# Shaping an antibody against a DUF4376 protein

Our target was a protein containing a DUF4376 domain, and our binder was an antibody Fv.

The target sequence: MTVIRRDTAPADERVAAATAADDRAFRDVVNAERTRRLTLGVDVDIPGYGWVALEGREQDQRGILGLRIEAETRVGDADQTPFPFMDREDVAHSLTPAQMVALARLGQAWVQLVFAASWAIKAADPRPADPTDDALWPPNARRPV

The starting antibody: VH: EVQLQQSGAELVKPGASVKLSCTASGFTFTEASFHWVKQRPEKGLEWIGRIRVKDGDIKYDPKFQDKATITADTSSNTAYLQLSSLTSEDTAVYYCAGIGSPERRYWGQGTTLTVSS VL: DIQMTQSPASLSASVGETVTITCRASGNVYESLAWYQQKQGKSPQLLVYNADELADGVPSRFSGSGSGTQYSLKINSLQPEDFGSYYCQHLKGGVSTFGGGTKLEIK

Predicted starting complex, target first:
């Protein structure tokens, strides 16, 4: 048997609790939209190489940071040994260390823009009516057709 | 202006040790690797080894593994090459080279080492 | 260990001629290859890096090419100041080897 607990808090306490719940629900929607856009990824055009289809999930962001560190080490060693990289479309790339640094820099810059958009939406007053509106977010850019 | 200034000529006896220096200016010492190169009279260039200053990683050509010791001192922006158990085969010019990227490579003026009884 | 076989060991040519020096690596060096010029009594000077990219200030008559295990330095329209010794160098995995060198003499 479940006892239903009625809310007996004073009216101002009930309004404060409802406002806090609304704020939490809004932030949850914004966080979900950020994750969705990161998962869709971005296409980047690497100077001297061409287009790479990046994923932006958290594990992809960690992976690209590790590749950037090693690539910068190879640049400093004047070592051109290439990096294999499998992109979002299952295309295998062979990138020079400089190209791998460029890929990582472009990808990380885009991820930062997505996070910055999410922070701006959460801080907006008044709130956007639709936090999923494309106008509020950096594009999930795709290579030209 | 980037400069690698190497220590002066050395005349040493067989069996001794010597420590050659290479002082860098005009670029960030910790961003470079410092290579040492041997050139005997009328001979080609031989790579001895290098130290990557950022993390202290040192590599040697196997021929020099037991002959050479490479170090760096970030407080003085100086790379060192120590050569032990000197013989006449160690008579050569020794160059240092600083490499910060594929295109940024700088050479010192060389240090002449003469090993003679 | 990667061995670098440079040829020819010496070369005589006239001003205005075109010459080619080659380096063969015992294994793939992934274009981690440089070319240097050394004039007598002087330090080596970088000509080419990454197999085919000219260093700053190097005349366009110099060009590098190659991939895998085969690399070349070409000098078009030789000038009197081009005589000297030439060396290839690989850098891979933090280690390096020079080619044996080519002495270029102007006739």
């Amino acid at each position: 048997m479940t006892v239903i607990r009625r809310d007996t808090a004073p009216a101002d306490e009930r309004v404060a609790a409802a406002t806090a719940a609304d704020d939490r629900a809004f932030r949850d929607v914004v966080n979900a939209e950020r994750t969705r856009r990161l998962t869709l990824g971005v296409d980047v055009d690497i100077p001297g190489y061409g287009w790479v289809a990046l994923e932006g999930r958290e594990q992809d962001q960690r992976g690209i940071l590790g590749l950037r560190i090693e690539a910068e080490t190879r640049v400093g060693d004047a070592d051109q040994t290439p990096f294999p990289f499998m992109d979002r479309e299952d295309v295998a790339h062979s990138l020079t260390p400089a190209q791998m640094v460029a890929l990582a820099r472009l990808g990380q810059a885009w991820v930062q823009l997505v996070f910055a958009a999410s922070w701006a939406i959460k801080a907006a007053d008044p709130r956007p009516a639709d936090p999923t509106d494309d106008a509020l977010w950096p594009p999930n850019a795709r290579r030209p057709v | 202006e980037v400069q690698l200034q190497q220590s002066g000529a050395e005349l040493v006896k067989p069996g001794a040790s010597v420590k050659l220096s290479c002082t860098a200016s005009g670029f960030t010492f910790t961003e470079a690797s410092f290579h040492w190169v041997k050139q005997r009279p009328e001979k080609g260039l031989e790579w001895i080894g290098r130290i990557r200053v950022k993390d202290g990683d040192i590599k040697y050509d196997p021929k020099f593994q037991d002959k050479a010791t490479i170090t760096a001192d970030t407080s003085s922006n100086t790379a060192y090459l120590q050569l032990s158990s000197l013989t006449s085969e160690d008579t050569a010019v020794y160059y240092c080279a600083g490499i910060g990227s594929p295109e940024r490579r700088y050479w010192g003026q060389g240090t002449t080492l003469t090993v003679s009884s | 260990d990667i061995q670098m076989t440079q040829s020819p060991a010496s070369l005589s040519a006239s001003v205005g001629e075109t010459v080619t020096i080659t380096c063969r690596a015992s294994g793939n060096v992934y274009e981690s290859l440089a070319w240097y010029q050394q004039k007598q009594g002087k330090s080596p000077q970088l000509l080419v890096y990454n197999a085919d990219e000219l260093a700053d200030g190097v005349p366009s008559r110099f060009s590098g090419s190659g991939s895998g295990t085969q690399y070349s330095l070409k000098i078009n329209s030789l000038q009197p100041e081009d005589f000297g010794s030439y060396y290839c160098q690989h850098l891979k995995g933090g280690v390096s080897t020079f080619g044996g060198g080519t002495k270029l003499e102007i006739k």

The site ran from a helix, Thr73 to Asp77, through a loop, Ala78 to Thr81, into a strand at Pro82, with helical Pro97 and Ala98 nearby. Antibody residues carry H: or L: for the heavy or light chain, numbered sequentially along each; target residues have no prefix.

Every structure and outcome here came from computational prediction, and binding was never measured. Each round started from, and was compared with, the best design so far.

## 1. L:E31N

We began with L:E31N in CDR-L1, which scored level with the starting design. Both glutamate and asparagine only grazed Gln80, so the charge probably mattered little.

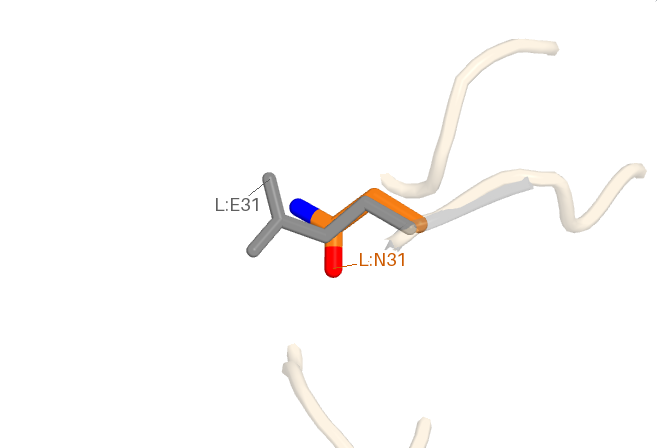
L:E31N is shown without any target residue near enough to draw; close-ups use gray for old side chains, orange for new and blue for the target. Dashes in these pictures mark polar contacts in a single prediction; the text counts only contacts that most of the models share.

## 2. L:Y30L and L:G93R

Together, L:Y30L and L:G93R scored far below the start. L:Tyr30 had rested against Thr81 and Pro82, while L:Gly93 in CDR-L3 had hydrogen-bonded to Asp79 through its backbone. The variant could not be placed reliably, and either replacement might have been responsible.

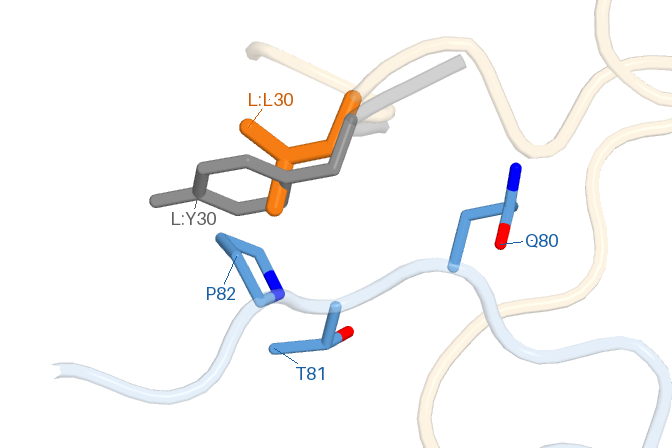
L:Y30L appears with Gln80, Thr81 and Pro82.

## 3. H:G100I and H:P102Y

The CDR-H3 pair H:G100I and H:P102Y was superior by the score, and we carried both forward. H:Pro102 had touched Val75 and Ala78. Tyrosine kept those contacts and reached further, hydrogen-bonding to Gln80 and the Asp79 backbone. H:Ile100, like glycine, only skimmed Val75 and Gly76. Tyrosine's broad ring and hydroxyl offered the likelier explanation, although neither replacement was tested alone.

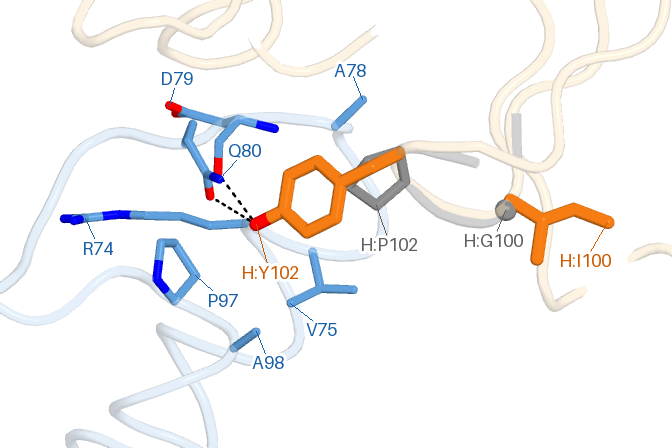
H:P102Y and H:G100I are shown with target residues including Val75, Ala78, Asp79 and Gln80.

## 4. H:I99L

With H:I99L, the score hardly moved. Isoleucine had brushed Gly76 and Ala78; leucine settled against Asp77 and Ala78, but H:Arg52 lost its packing against Asp77. Perhaps the two effects cancelled.

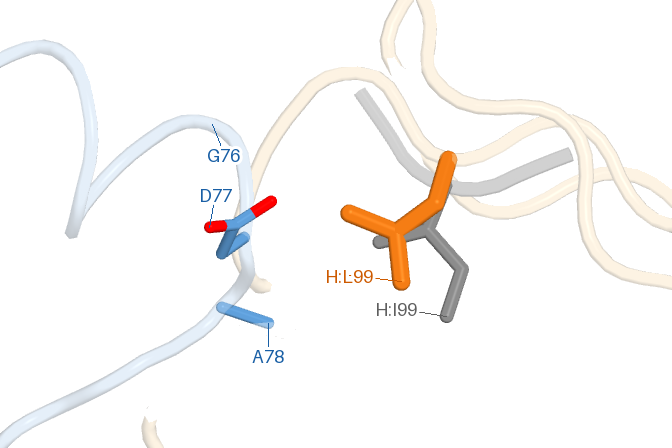
H:I99L is drawn beside Gly76, Asp77 and Ala78.

## 5. L:N50S

L:N50S in CDR-L2 also tied with the best design so far. Serine retained asparagine's contact with Gln80 and added a hydrogen bond, while H:Tyr102 lost its own bond to that residue. Gln80 seemed simply to change partners.

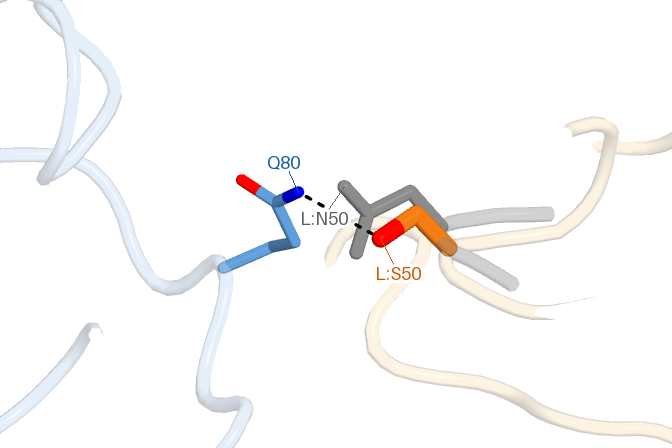
L:N50S appears next to Gln80.

## 6. L:Y30W and L:L91Y

Combining L:Y30W with L:L91Y gave a design inferior by the score. Tryptophan still covered Thr81 and Pro82, and tyrosine took over leucine's contact with Ala78, but H:Tyr102 stopped packing against Asp79. The added bulk may have crowded the loop.

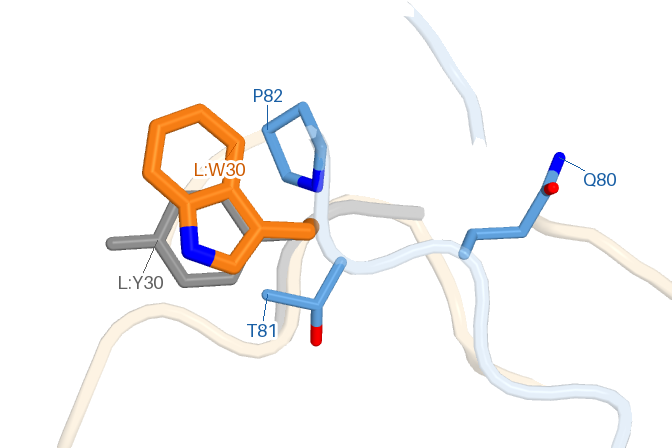
L:Y30W is shown with Gln80, Thr81 and Pro82.

## 7. H:R50K

In CDR-H2, H:R50K left the score about where it was. Lysine preserved arginine's salt bridge to Asp77, as one might expect from another long, positive side chain, although H:Arg52 no longer packed against Asp77.

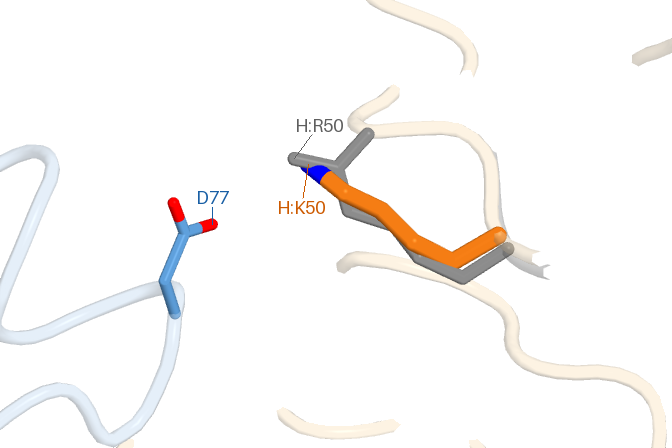
H:R50K is drawn with Asp77.

## 8. L:L91N

L:L91N in CDR-L3 scored above the best design so far and was kept. Asparagine lay against Ala78 just as leucine had, while H:Arg50 lost its salt bridge and H:Arg52 its packing with Asp77. The contacts did not explain the gain; a smaller, polar side chain may have suited this spot.

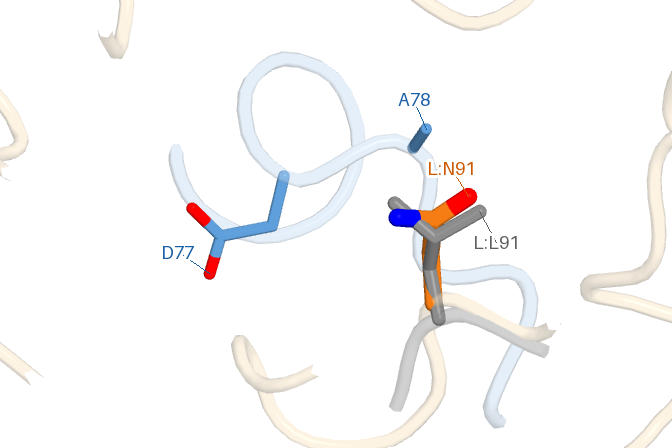
L:L91N appears beside Asp77 and Ala78.

## 9. H:S101D and L:K92Q

H:S101D with L:K92Q made no real difference to the score. Aspartate, like serine, stayed at the fringe of Val75 and Ala78. Glutamine turned lysine's faint contact with Asp79 and Thr81 into a hydrogen bond to Thr81, a reminder that an extra bond need not help.

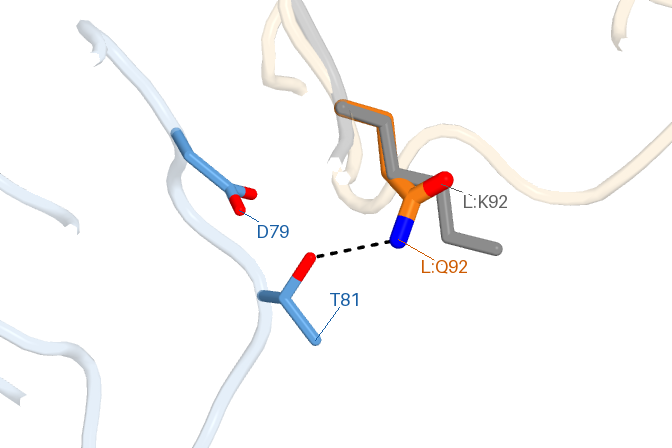
L:K92Q is shown with Asp79 and Thr81.

## 10. H:S101I and L:Y30E

The score fell far below the best design so far with H:S101I and L:Y30E. No dependable arrangement emerged. H:Ser101 had been peripheral, so I suspected the loss of the ring against Thr81 and Pro82, but the pairing left that unproven.

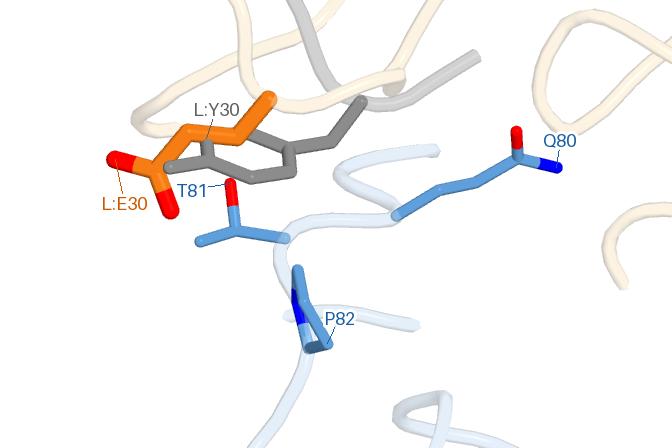
L:Y30E is drawn with Gln80, Thr81 and Pro82.

## 11. H:I100W and L:G93L

H:I100W plus L:G93L was far inferior by the score. Tryptophan remained as marginal to Val75 and Gly76 as isoleucine. Leucine kept the backbone bond to Asp79 and reached Thr81, but L:Tyr30 lost Thr81 and L:Asn91 lost Ala78. Despite new hydrogen bonds from H:Ser33 and L:Ser32, the larger residues may have disturbed the fit.

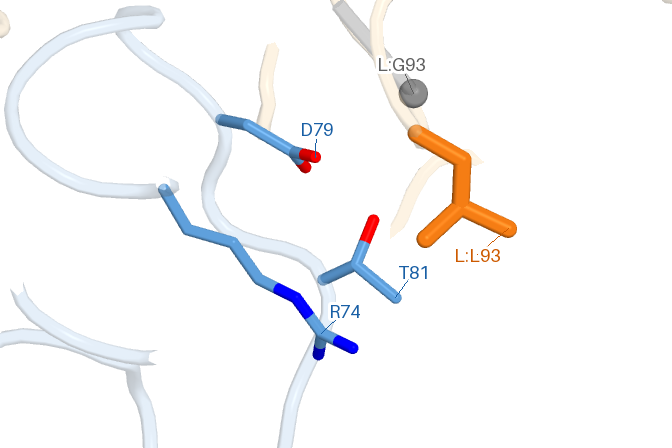
L:G93L appears with Arg74, Asp79 and Thr81.

## 12. H:S101D

On its own, H:S101D scored on a par with the best design so far. Both side chains made only glancing contact with Val75 and Ala78, suggesting that the change in round 9 had hidden no sizeable effect of L:K92Q.

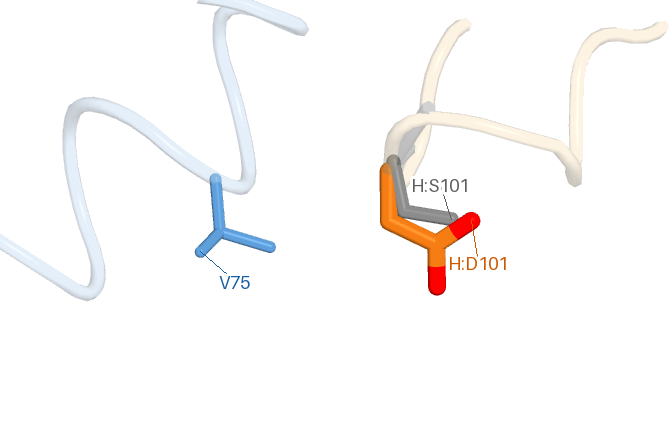
H:S101D is shown near Val75.

## 13. H:R52P

H:R52P in CDR-H2 scored below the best design so far. Arginine had leaned on Thr73 and formed a salt bridge with Asp77; proline held no lasting contact. H:Arg50 regained its bridge to Asp77, apparently without compensating. Proline might also have strained the antibody loop.

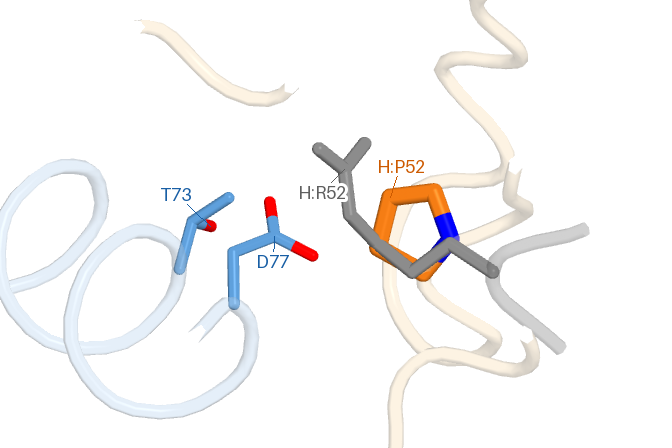
H:R52P is drawn with Thr73 and Asp77.

## 14. H:S33I and L:N91L

Pairing H:S33I in CDR-H1 with the reversion L:N91L proved far inferior by the score. Isoleucine pressed against Gly76 and Asp77, which serine had only brushed. Leucine still met Ala78, and the H:Arg50 salt bridge returned. Undoing round 8 probably cost something, and a hydrophobic group beside charged Asp77 may have added to it.

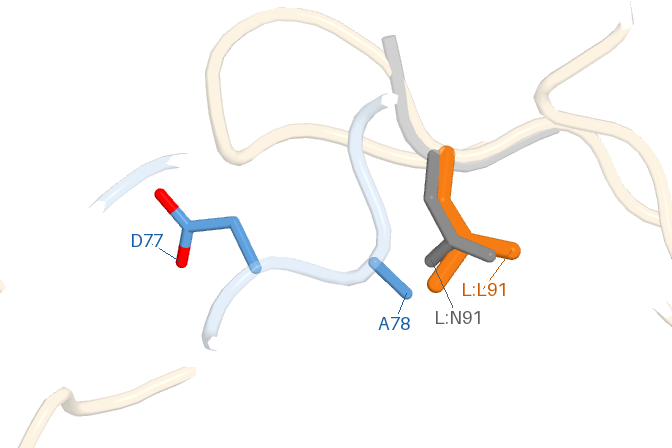
L:N91L appears with Asp77 and Ala78.

## 15. L:Y30R and L:S32N

Two CDR-L1 replacements, L:Y30R and L:S32N, together scored far below the best design so far. Asparagine kept serine's bond to the Gln80 backbone and added bonds to Asp79 and Thr81. Arginine, however, gave up tyrosine's packing against Thr81 and Pro82, and H:Tyr102 lost its Gln80 bond. New polar contacts, here and nearby, apparently could not repay those losses.

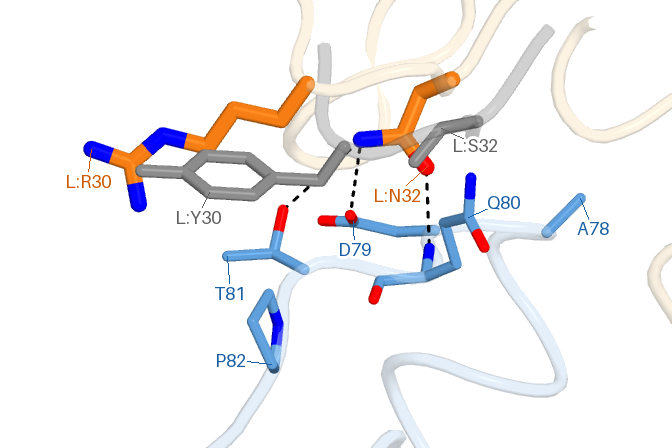
L:S32N and L:Y30R are shown along the target from Ala78 to Pro82.

## 16. L:S32V

L:S32V alone was far inferior by the score. Serine had hydrogen-bonded to the Gln80 backbone; with valine, the prediction found no trustworthy placement. Valine is branched and lacks a hydroxyl, so both crowding and a lost bond were plausible causes.

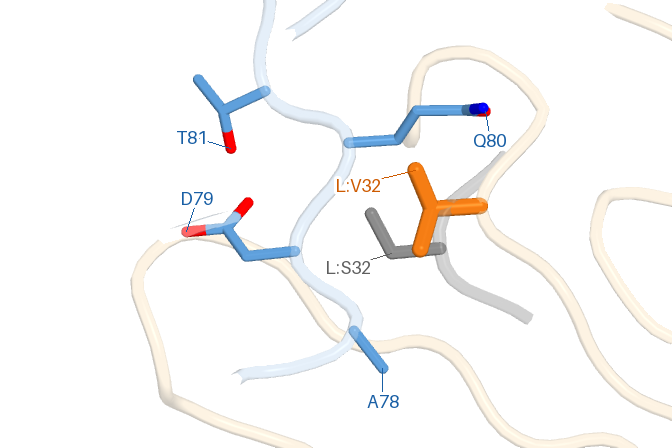
L:S32V is drawn with Ala78, Asp79, Gln80 and Thr81.

## 17. H:Y102D and L:K92Q

H:Y102D with L:K92Q scored below the best design so far. Aspartate retained a hydrogen bond to Gln80 but lost tyrosine's packing across Val75, Ala78, Asp79 and Gln80, along with the Asp79 backbone bond. Glutamine again bonded to Thr81. Since it had seemed harmless in round 9, the missing ring was the likelier cause.

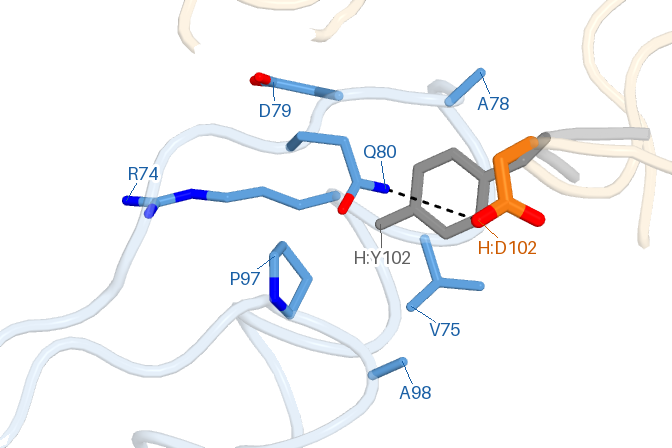
H:Y102D appears with target residues including Val75, Ala78, Asp79 and Gln80.

## What the predictions favored

The overall best came from round 8 and carried H:G100I, H:P102Y and L:L91N. It scored far above the start, with a confidently predicted interface.

Its sequence: VH: EVQLQQSGAELVKPGASVKLSCTASGFTFTEASFHWVKQRPEKGLEWIGRIRVKDGDIKYDPKFQDKATITADTSSNTAYLQLSSLTSEDTAVYYCAGIISYERRYWGQGTTLTVSS VL: DIQMTQSPASLSASVGETVTITCRASGNVYESLAWYQQKQGKSPQLLVYNADELADGVPSRFSGSGSGTQYSLKINSLQPEDFGSYYCQHNKGGVSTFGGGTKLEIK

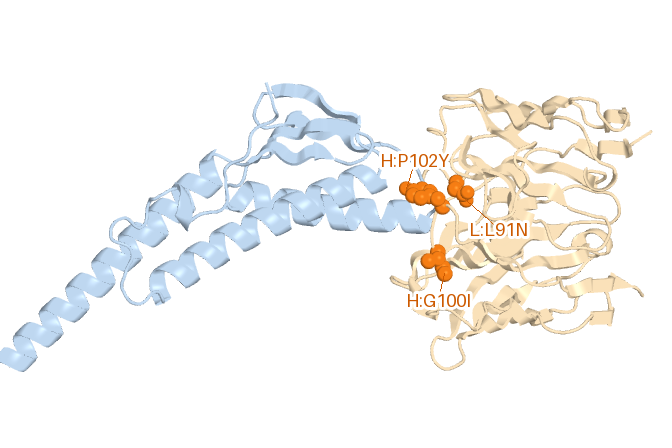
The final complex shows the target in pale blue, the antibody in pale orange and the changed side chains as orange spheres.

So what did this target want? The predictions favored tyrosine at H:102, spanning Val75 and the Ala78 to Gln80 loop, and arginine at H:52, meeting Thr73 and the negative Asp77. On the light chain, they favored small polar residues: L:Ser32 for the Gln80 backbone, asparagine or serine at L:50 beside Gln80, and L:Asn91 against Ala78. They also supported keeping L:Tyr30 over Thr81 and Pro82, and L:Gly93 by Asp79, although those positions were only changed in pairs.

The things to avoid were proline at H:52, valine at L:32 and, less certainly, extra bulk at H:33, L:91 or L:93. Additional hydrogen bonds were no guarantee of progress, especially when they came at the expense of aromatic packing.